# Substitutions in a minibinder against a DUF1190 domain-containing protein

The starting design is a helical minibinder of 81 residues, and it cannot be placed reliably anywhere on its target, a DUF1190 domain-containing protein from Pseudomonadota. All structures and binding outcomes here come from computational prediction, and none has been measured.

Target sequence, possibly one domain of the protein: MKLMKFLVGMPAAFLVLGSGGANAGEEAGAIVCINDKWDEKELEKGHKLVDYAGRCVDVPDDQAASKSSEECVGKYEYMPDQSYKGSGTCVITFMGDKTGDKLNSAWQEGSDLKAFPYQYTGGTGKYKGAKGGGTYFYENLTDTLSGGRFKGKLELSD

Starting design: MAKKKVSKESKAKFEAFRENGLIALNNLLKDVKNKKVRKLLKKAIKLLKTMDVDDLDKLGDEGGKVIDKVMKAIKEEAKAK

The two are predicted to dock like this:
Amino acid sequence: MKLMKFLVGMPAAFLVLGSGGANAGEEAGAIVCINDKWDEKELEKGHKLVDYAGRCVDVPDDQAASKSSEECVGKYEYMPDQSYKGSGTCVITFMGDKTGDKLNSAWQEGSDLKAFPYQYTGGTGKYKGAKGGGTYFYENLTDTLSGGRFKGKLELSD
Amino acid sequence: MAKKKVSKESKAKFEAFRENGLIALNNLLKDVKNKKVRKLLKKAIKLLKTMDVDDLDKLGDEGGKVIDKVMKAIKEEAKAK
Repeated sequence: MKLMKFLVGMPAAFLVLGSGGANAGEEAGAIVCINDKWDEKELEKGHKLVDYAGRCVDVPDDQAASKSSEECVGKYEYMPDQSYKGSGTCVITFMGDKTGDKLNSAWQEGSDLKAFPYQYTGGTGKYKGAKGGGTYFYENLTDTLSGGRFKGKLELSD
Repeated sequence: MAKKKVSKESKAKFEAFRENGLIALNNLLKDVKNKKVRKLLKKAIKLLKTMDVDDLDKLGDEGGKVIDKVMKAIKEEAKAK
């Protein structure tokens, strides 16, 4: 019982939040994605618009944090000088969360960014009003497979 | 994700992906209960440990299968009864 005092004075609320789904707080981990759709339309030489769809698995470094899957869509624009910008959204499902609640995110990429930002944009149930975000990066390994890391923070509403 | 082609410079990026991927797959294996998905994860770990950058088509094929099954397992474990 004296050892339990290190739990920062919120043991019951923290324990309840740890039973399933995501917990509020800092996050970092691996992300691995596959492209399901990469539909290019060339408007002019070197100027391309792309409709993207993909799926990702998120694996936090913290073993106690829930793994999740993402279903993502987005749009990219490539310019003749090979510069590009892209943006989109994902719907996130957490392993072991039997509520069926979903977390939403938005993301932006581009050749002018060293790290790609993402933001949480609410969701359903416990994720209604969810905020926060962070950065991620990817390495494309094949035309369809990529992997990288994310680091950020999830804020849940009360 | 932006689409990029693999190059010689990408060999260093592949090794970073391998290291990150092995950490992620081993962590995921600790939590996944479905026997078929666990078998696929073990196969993916072995492939990622032993593959050469010249075998990327094989990784693309097997990686797609693993991600598909893992996502389905995550969704199944997330469903309410």

Each round alters the best design so far, the incumbent, and is compared with it. Substitutions carry forward only when the variant outperforms it.

## Round 1: Met1 to His

Changing Met1 to His, at the binder's N-terminus, leaves predicted binding essentially unchanged. The histidine lies against target Tyr76 and Tyr138, and its backbone hydrogen-bonds to target Tyr78. These contacts bring no evident advantage, and Met1 stays.

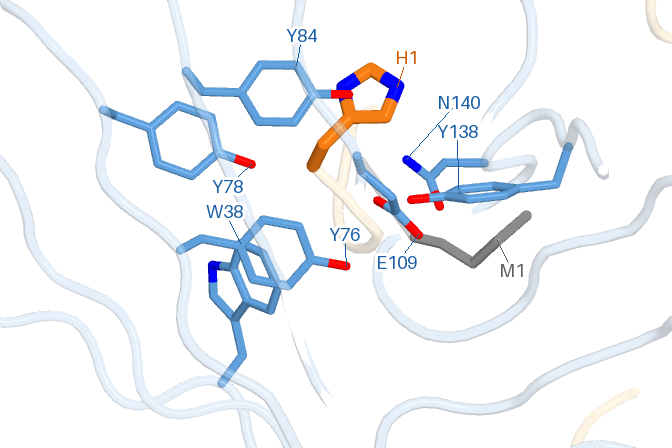
Met1 to His near target Tyr76, Tyr78 and Tyr138, with the old binder overlaid on the new pose, the old side chain gray, the new one orange and target residues blue. These views use one predicted model apiece and draw its polar contacts as dashes; the text goes by what most predictions agree on, which may be fewer bonds.

## Round 2: Ala2 to Lys

Ala2 to Lys, in the same terminal loop, outperforms the starting design in silico and is kept. The binder now has a defined placement, but Lys2 makes no persistent contact with the target, so the contacts do not explain the gain.

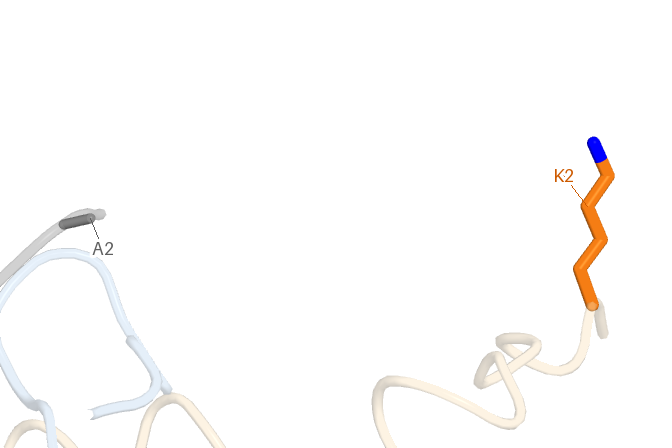
Ala2 to Lys, with the old binder overlaid on the new pose and no target residue near enough to draw.

## Round 3: Asn27 to Thr, Leu28 to Trp, Met71 to Leu

Combining Asn27 to Thr and Leu28 to Trp in helix 1 with Met71 to Leu in helix 3 sharply reduces predicted binding. In the incumbent, Asn27 hydrogen-bonds to target Gln63, Lys67 and the backbone of Pro60. Binder Leu28 rests on target Val57, Val59 and Lys67, and binder Met71 on target Arg55, Val57 and Ser69. The variant has no dependable placement. Tryptophan may be too bulky, but the three effects cannot be separated.

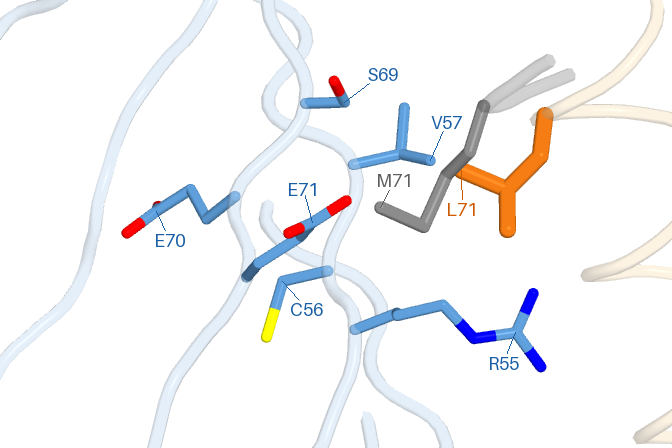
Met71 to Leu beside target Arg55, Val57 and Ser69.

## Round 4: Asp52 to Thr, Ile67 to Val, Met71 to Asp

With Asp52 to Thr in a loop, plus Ile67 to Val and Met71 to Asp in helix 3, predicted affinity is much higher, and all three enter the incumbent. Where methionine only packed, Asp71 forms a salt bridge with target Arg55 and a hydrogen bond to target Ser69. Binder Val67 keeps isoleucine's contacts with target Val32 and Ile34 and adds Val57. Position 52 has no lasting target contact either way, while binder Leu59 loses target Leu145. The new charge pair is a plausible source of the gain, though no variant isolates it.

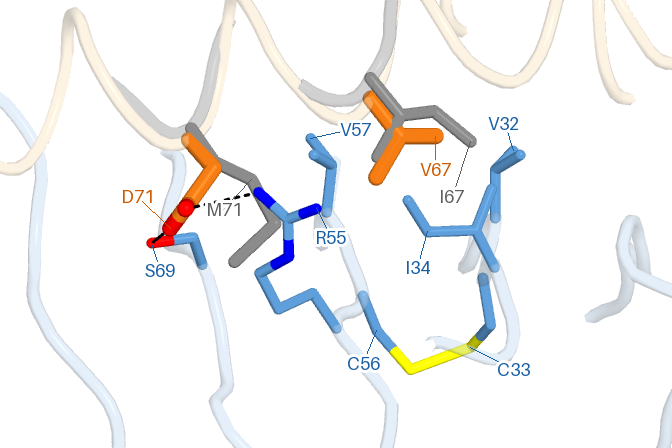
Met71 to Asp and Ile67 to Val, facing target Val32, Ile34, Arg55, Val57 and Ser69.

## Round 5: Phe17 to Asp

Phe17 to Asp, in helix 1, underperforms badly in silico. The phenyl ring lies on target Leu141 and Gly147, and with aspartate the binder no longer docks convincingly. A short, charged side chain is probably a poor cover for this nonpolar surface.

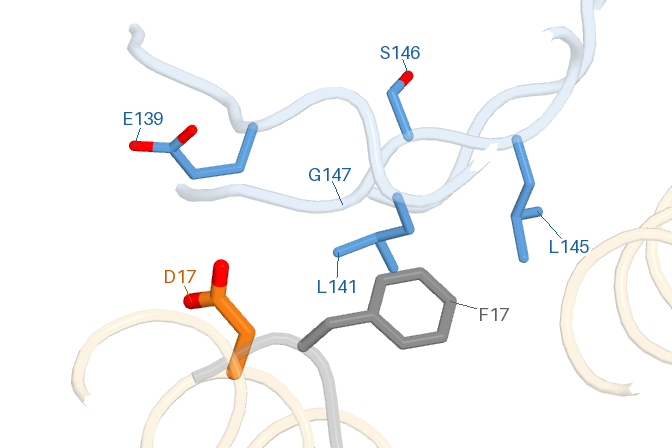
Phe17 to Asp near target Glu139, Leu141 and Gly147.

## Round 6: Glu77 to Leu

Predicted binding is greatly reduced by Glu77 to Leu, late in helix 3. The glutamate hydrogen-bonds to the backbone of Gly96 in a target loop, which a leucine side chain cannot do. The placement becomes uncertain, suggesting that the bond helps position this end of the helix.

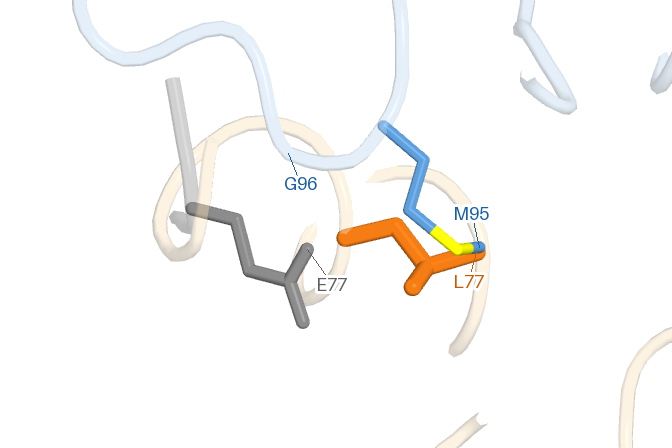
Glu77 to Leu near target Met95 and Gly96, with the variant overlaid on the earlier pose.

## Round 7: Lys13 to Ala

Trimming Lys13 to Ala in helix 1 gives a far lower predicted affinity. Lysine lies along target Glu139 and forms a salt bridge with it, whereas alanine finds no regular partner. Further along the helix, Asn20, Ala24 and Lys30 lose contacts with target Arg149, Val59 and Gln63 respectively, as though the charge pair steadied the whole helix.

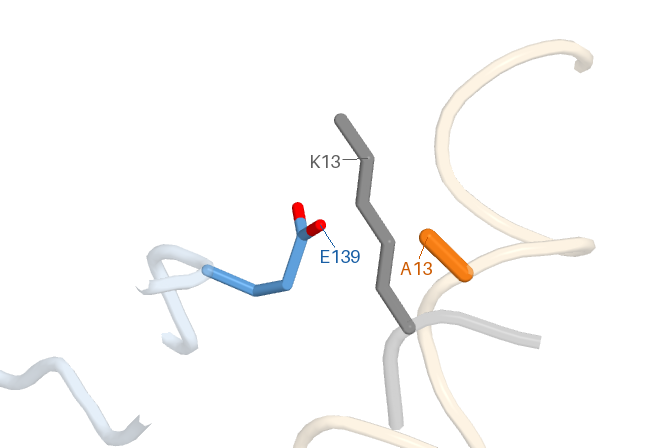
Lys13 to Ala opposite target Glu139.

## Round 8: Gly60 to Gln

Gly60 to Gln, in helix 3, improves predicted binding and is carried forward. Glycine only grazes target Thr142 and Leu145, while glutamine reaches Thr142 to pack against it and make a hydrogen bond. A longer polar side chain seems well matched to this target loop. Binder Val32 and Leu59 also pick up target Met95 and Leu145 respectively, although binder Asn20 loses its packing against target Arg149.

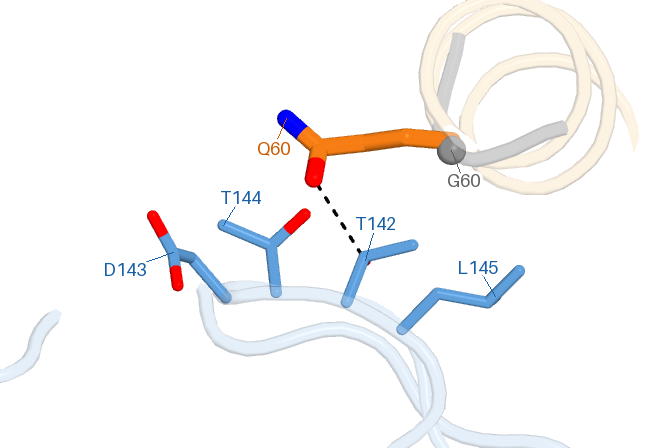
Gly60 to Gln beside target Thr142, Asp143, Thr144 and Leu145.

## Round 9: Gly63 to Ile

One turn along, Gly63 to Ile makes no appreciable difference to predicted affinity, so glycine remains. Isoleucine turns a glancing contact with target Leu145 into real packing, and binder Phe14 and Phe17 gain contacts nearby. However, binder Leu59 gives up that same leucine and binder Val32 leaves target Met95, so gains and losses may cancel.

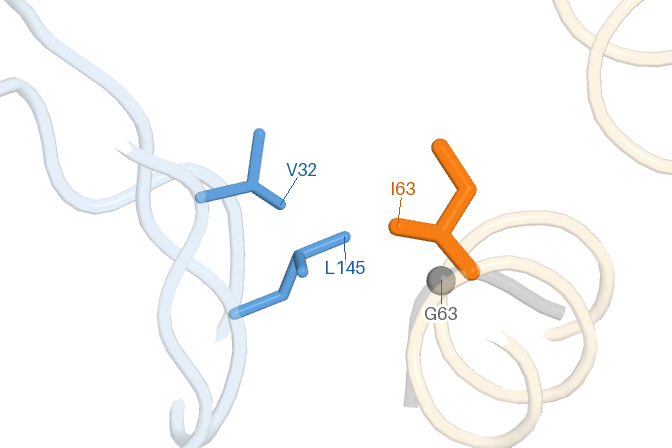
Gly63 to Ile near target Val32 and Leu145.

## Round 10: Ile74 to Asn

The helix 3 substitution Ile74 to Asn underperforms the incumbent by a wide margin in silico. Isoleucine nestles among target Ser68, Ser69, Thr93, Phe94 and Met95. Asparagine hydrogen-bonds to Ser69 and the Thr93 backbone but packs only against Thr93 and Met95. The new bonds apparently repay neither the lost nonpolar contact nor the cost of stripping water from an amide.

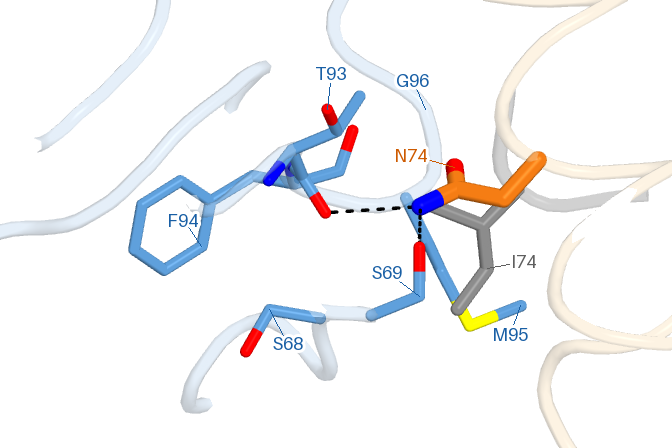
Ile74 to Asn among target Ser68, Ser69, Thr93, Phe94 and Met95.

## Round 11: Leu59 to Phe

Predicted affinity falls steeply with Leu59 to Phe in helix 3. Leucine spans target Leu141 and Leu145, but the ring engages only Leu145, and the contacts of binder Asn27 rearrange as well. Both side chains are hydrophobic, so shape is the likelier problem.

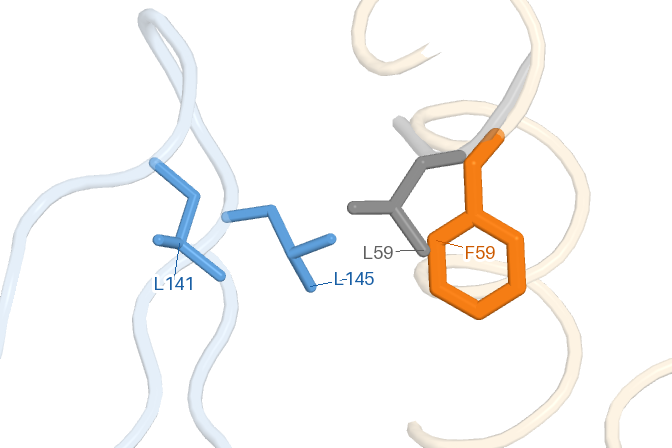
Leu59 to Phe beside target Leu141 and Leu145.

## Round 12: Lys75 to Tyr

Lys75 to Tyr, also in helix 3, leaves predicted binding much reduced. The salt bridge to target Glu71 disappears, and tyrosine merely brushes target Thr93 and Lys102. Binder Asn20 and Asn27 gain contacts, but these seem not to make up for the charge pair.

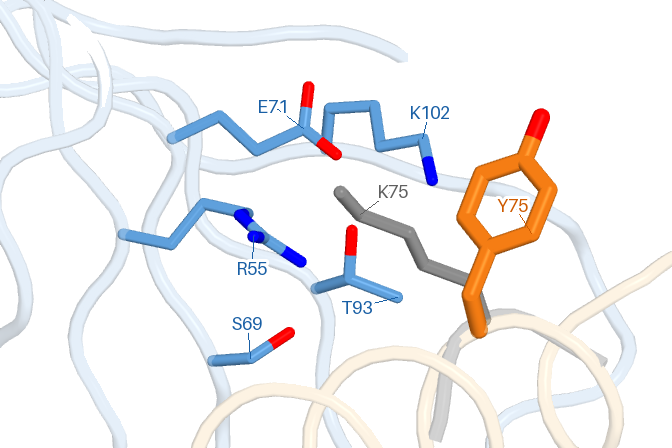
Lys75 to Tyr near target Glu71, Thr93 and Lys102.

## Round 13: Lys13 to Met

Back in helix 1, Lys13 to Met heavily underperforms in silico. Methionine leaves target Glu139 for Gly147 and Gly148, and the binder shifts, taking its Phe17 off target Leu141 and Gly147 and onto Val59. Since a long neutral side chain suffers as alanine does, the positive charge is probably what matters.

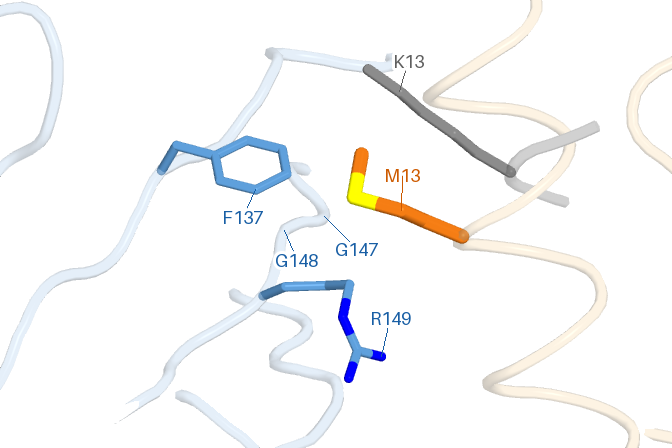
Lys13 to Met near target Gly147, Gly148 and Arg149, with the old binder overlaid on the new pose.

## Round 14: Asp31 to Gln

Changing Asp31 to Gln in helix 1 lowers predicted affinity drastically. Aspartate forms a salt bridge with Lys67 in a target loop, and with the longer, neutral amide the binder finds no clear seat. This too points to a need for complementary charge.

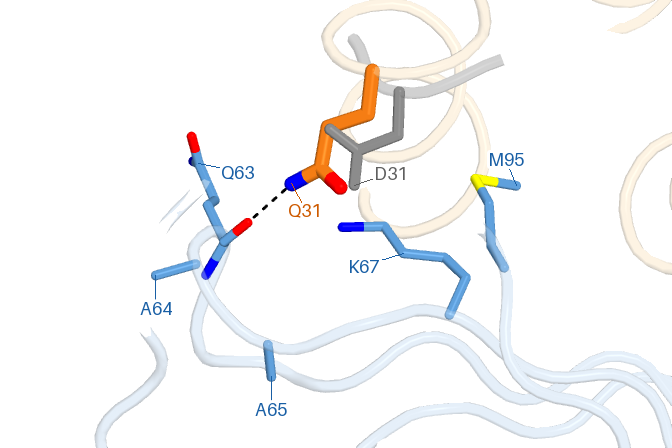
Asp31 to Gln near target Gln63, Lys67 and Met95.

## Round 15: Asn27 to Leu

Predicted binding is improved by Asn27 to Leu in helix 1, and this variant becomes the incumbent. By now the asparagine only leans on target Gln63, without its earlier hydrogen bonds. Leucine instead meets Val59 on a target strand, and binder Asn20 regains packing against target Arg149. Trading an underused amide for hydrophobic contact plausibly explains the gain.

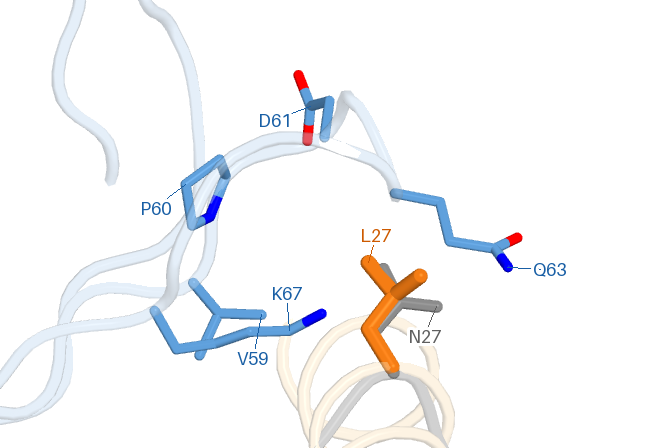
Asn27 to Leu beside target Val59, Pro60 and Gln63.

## Round 16: Val67 to Arg

Val67 to Arg, in helix 3, brings a much lower predicted affinity. Valine sits on target Val32 and Ile34, and with arginine the binder's position is unresolved. This hydrophobic strand surface accommodates isoleucine or valine but probably cannot bury a long, charged side chain.

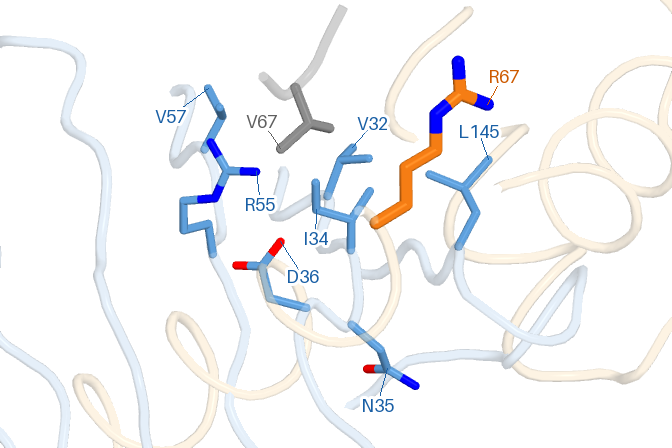
Val67 to Arg near target Val32, Ile34 and Arg55, with the variant overlaid on the earlier pose.

## Round 17: Leu28 to Gly

With Leu28 to Gly in helix 1, predicted binding is severely reduced. Leucine covers target Val57, Val59 and Lys67, and without it no trustworthy arrangement emerges. Glycine removes that packing and may also loosen the helix.

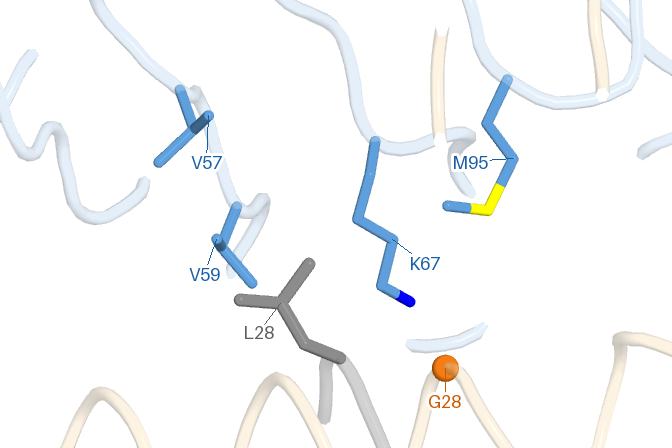
Leu28 to Gly opposite target Val57, Val59 and Lys67.

## The final design and what the target wants

The best design is the incumbent from round 15, which far outperforms the start in silico. It carries Ala2 to Lys, Asn27 to Leu, Asp52 to Thr, Gly60 to Gln, Ile67 to Val and Met71 to Asp.

Final sequence: MKKKKVSKESKAKFEAFRENGLIALNLLLKDVKNKKVRKLLKKAIKLLKTMTVDDLDKLQDEGGKVVDKVDKAIKEEAKAK

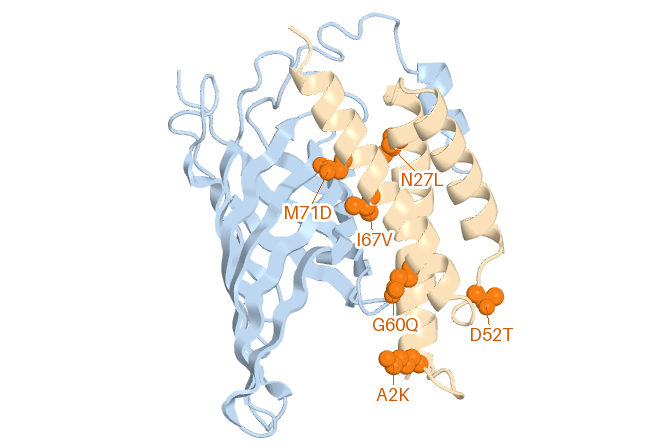
The whole final complex, with the target pale blue, the binder pale orange and side chains that differ from the start as orange spheres.

The predictions favor two helices laying well-fitted hydrophobic side chains across the target's strands and adjoining loops. From helix 1, Phe17 covers target Val32, Leu141 and Gly147, while Ala24, Leu27 and Leu28 of the same helix gather around target Val59. Helix 3 supplies aliphatic residues: Leu59 for target Leu141 and Leu145, Val67 for target Val32 and Ile34, Val70 for target Val57, and Ile74 for the patch around target Phe94.

Around this core, the predictions favor opposite charges: Lys13 for target Glu139, Asp31 for target Lys67, Asp68 and Asp71 for target Arg55, and Lys75 for target Glu71. Binder Asn20, Lys30 and Gln60 add hydrogen bonds to target Arg149, Gln63 and Thr142 respectively. Glutamate is also preferred to leucine at binder position 77, although its hydrogen bond is not among the final contacts.

The changes to avoid, by these predictions, are neutralizing a salt bridge, putting polar or charged groups at binder positions 17, 67 or 74, removing the Leu28 side chain, and enlarging Leu59 to phenylalanine. A new contact is worth little in these models if it displaces a well-matched one.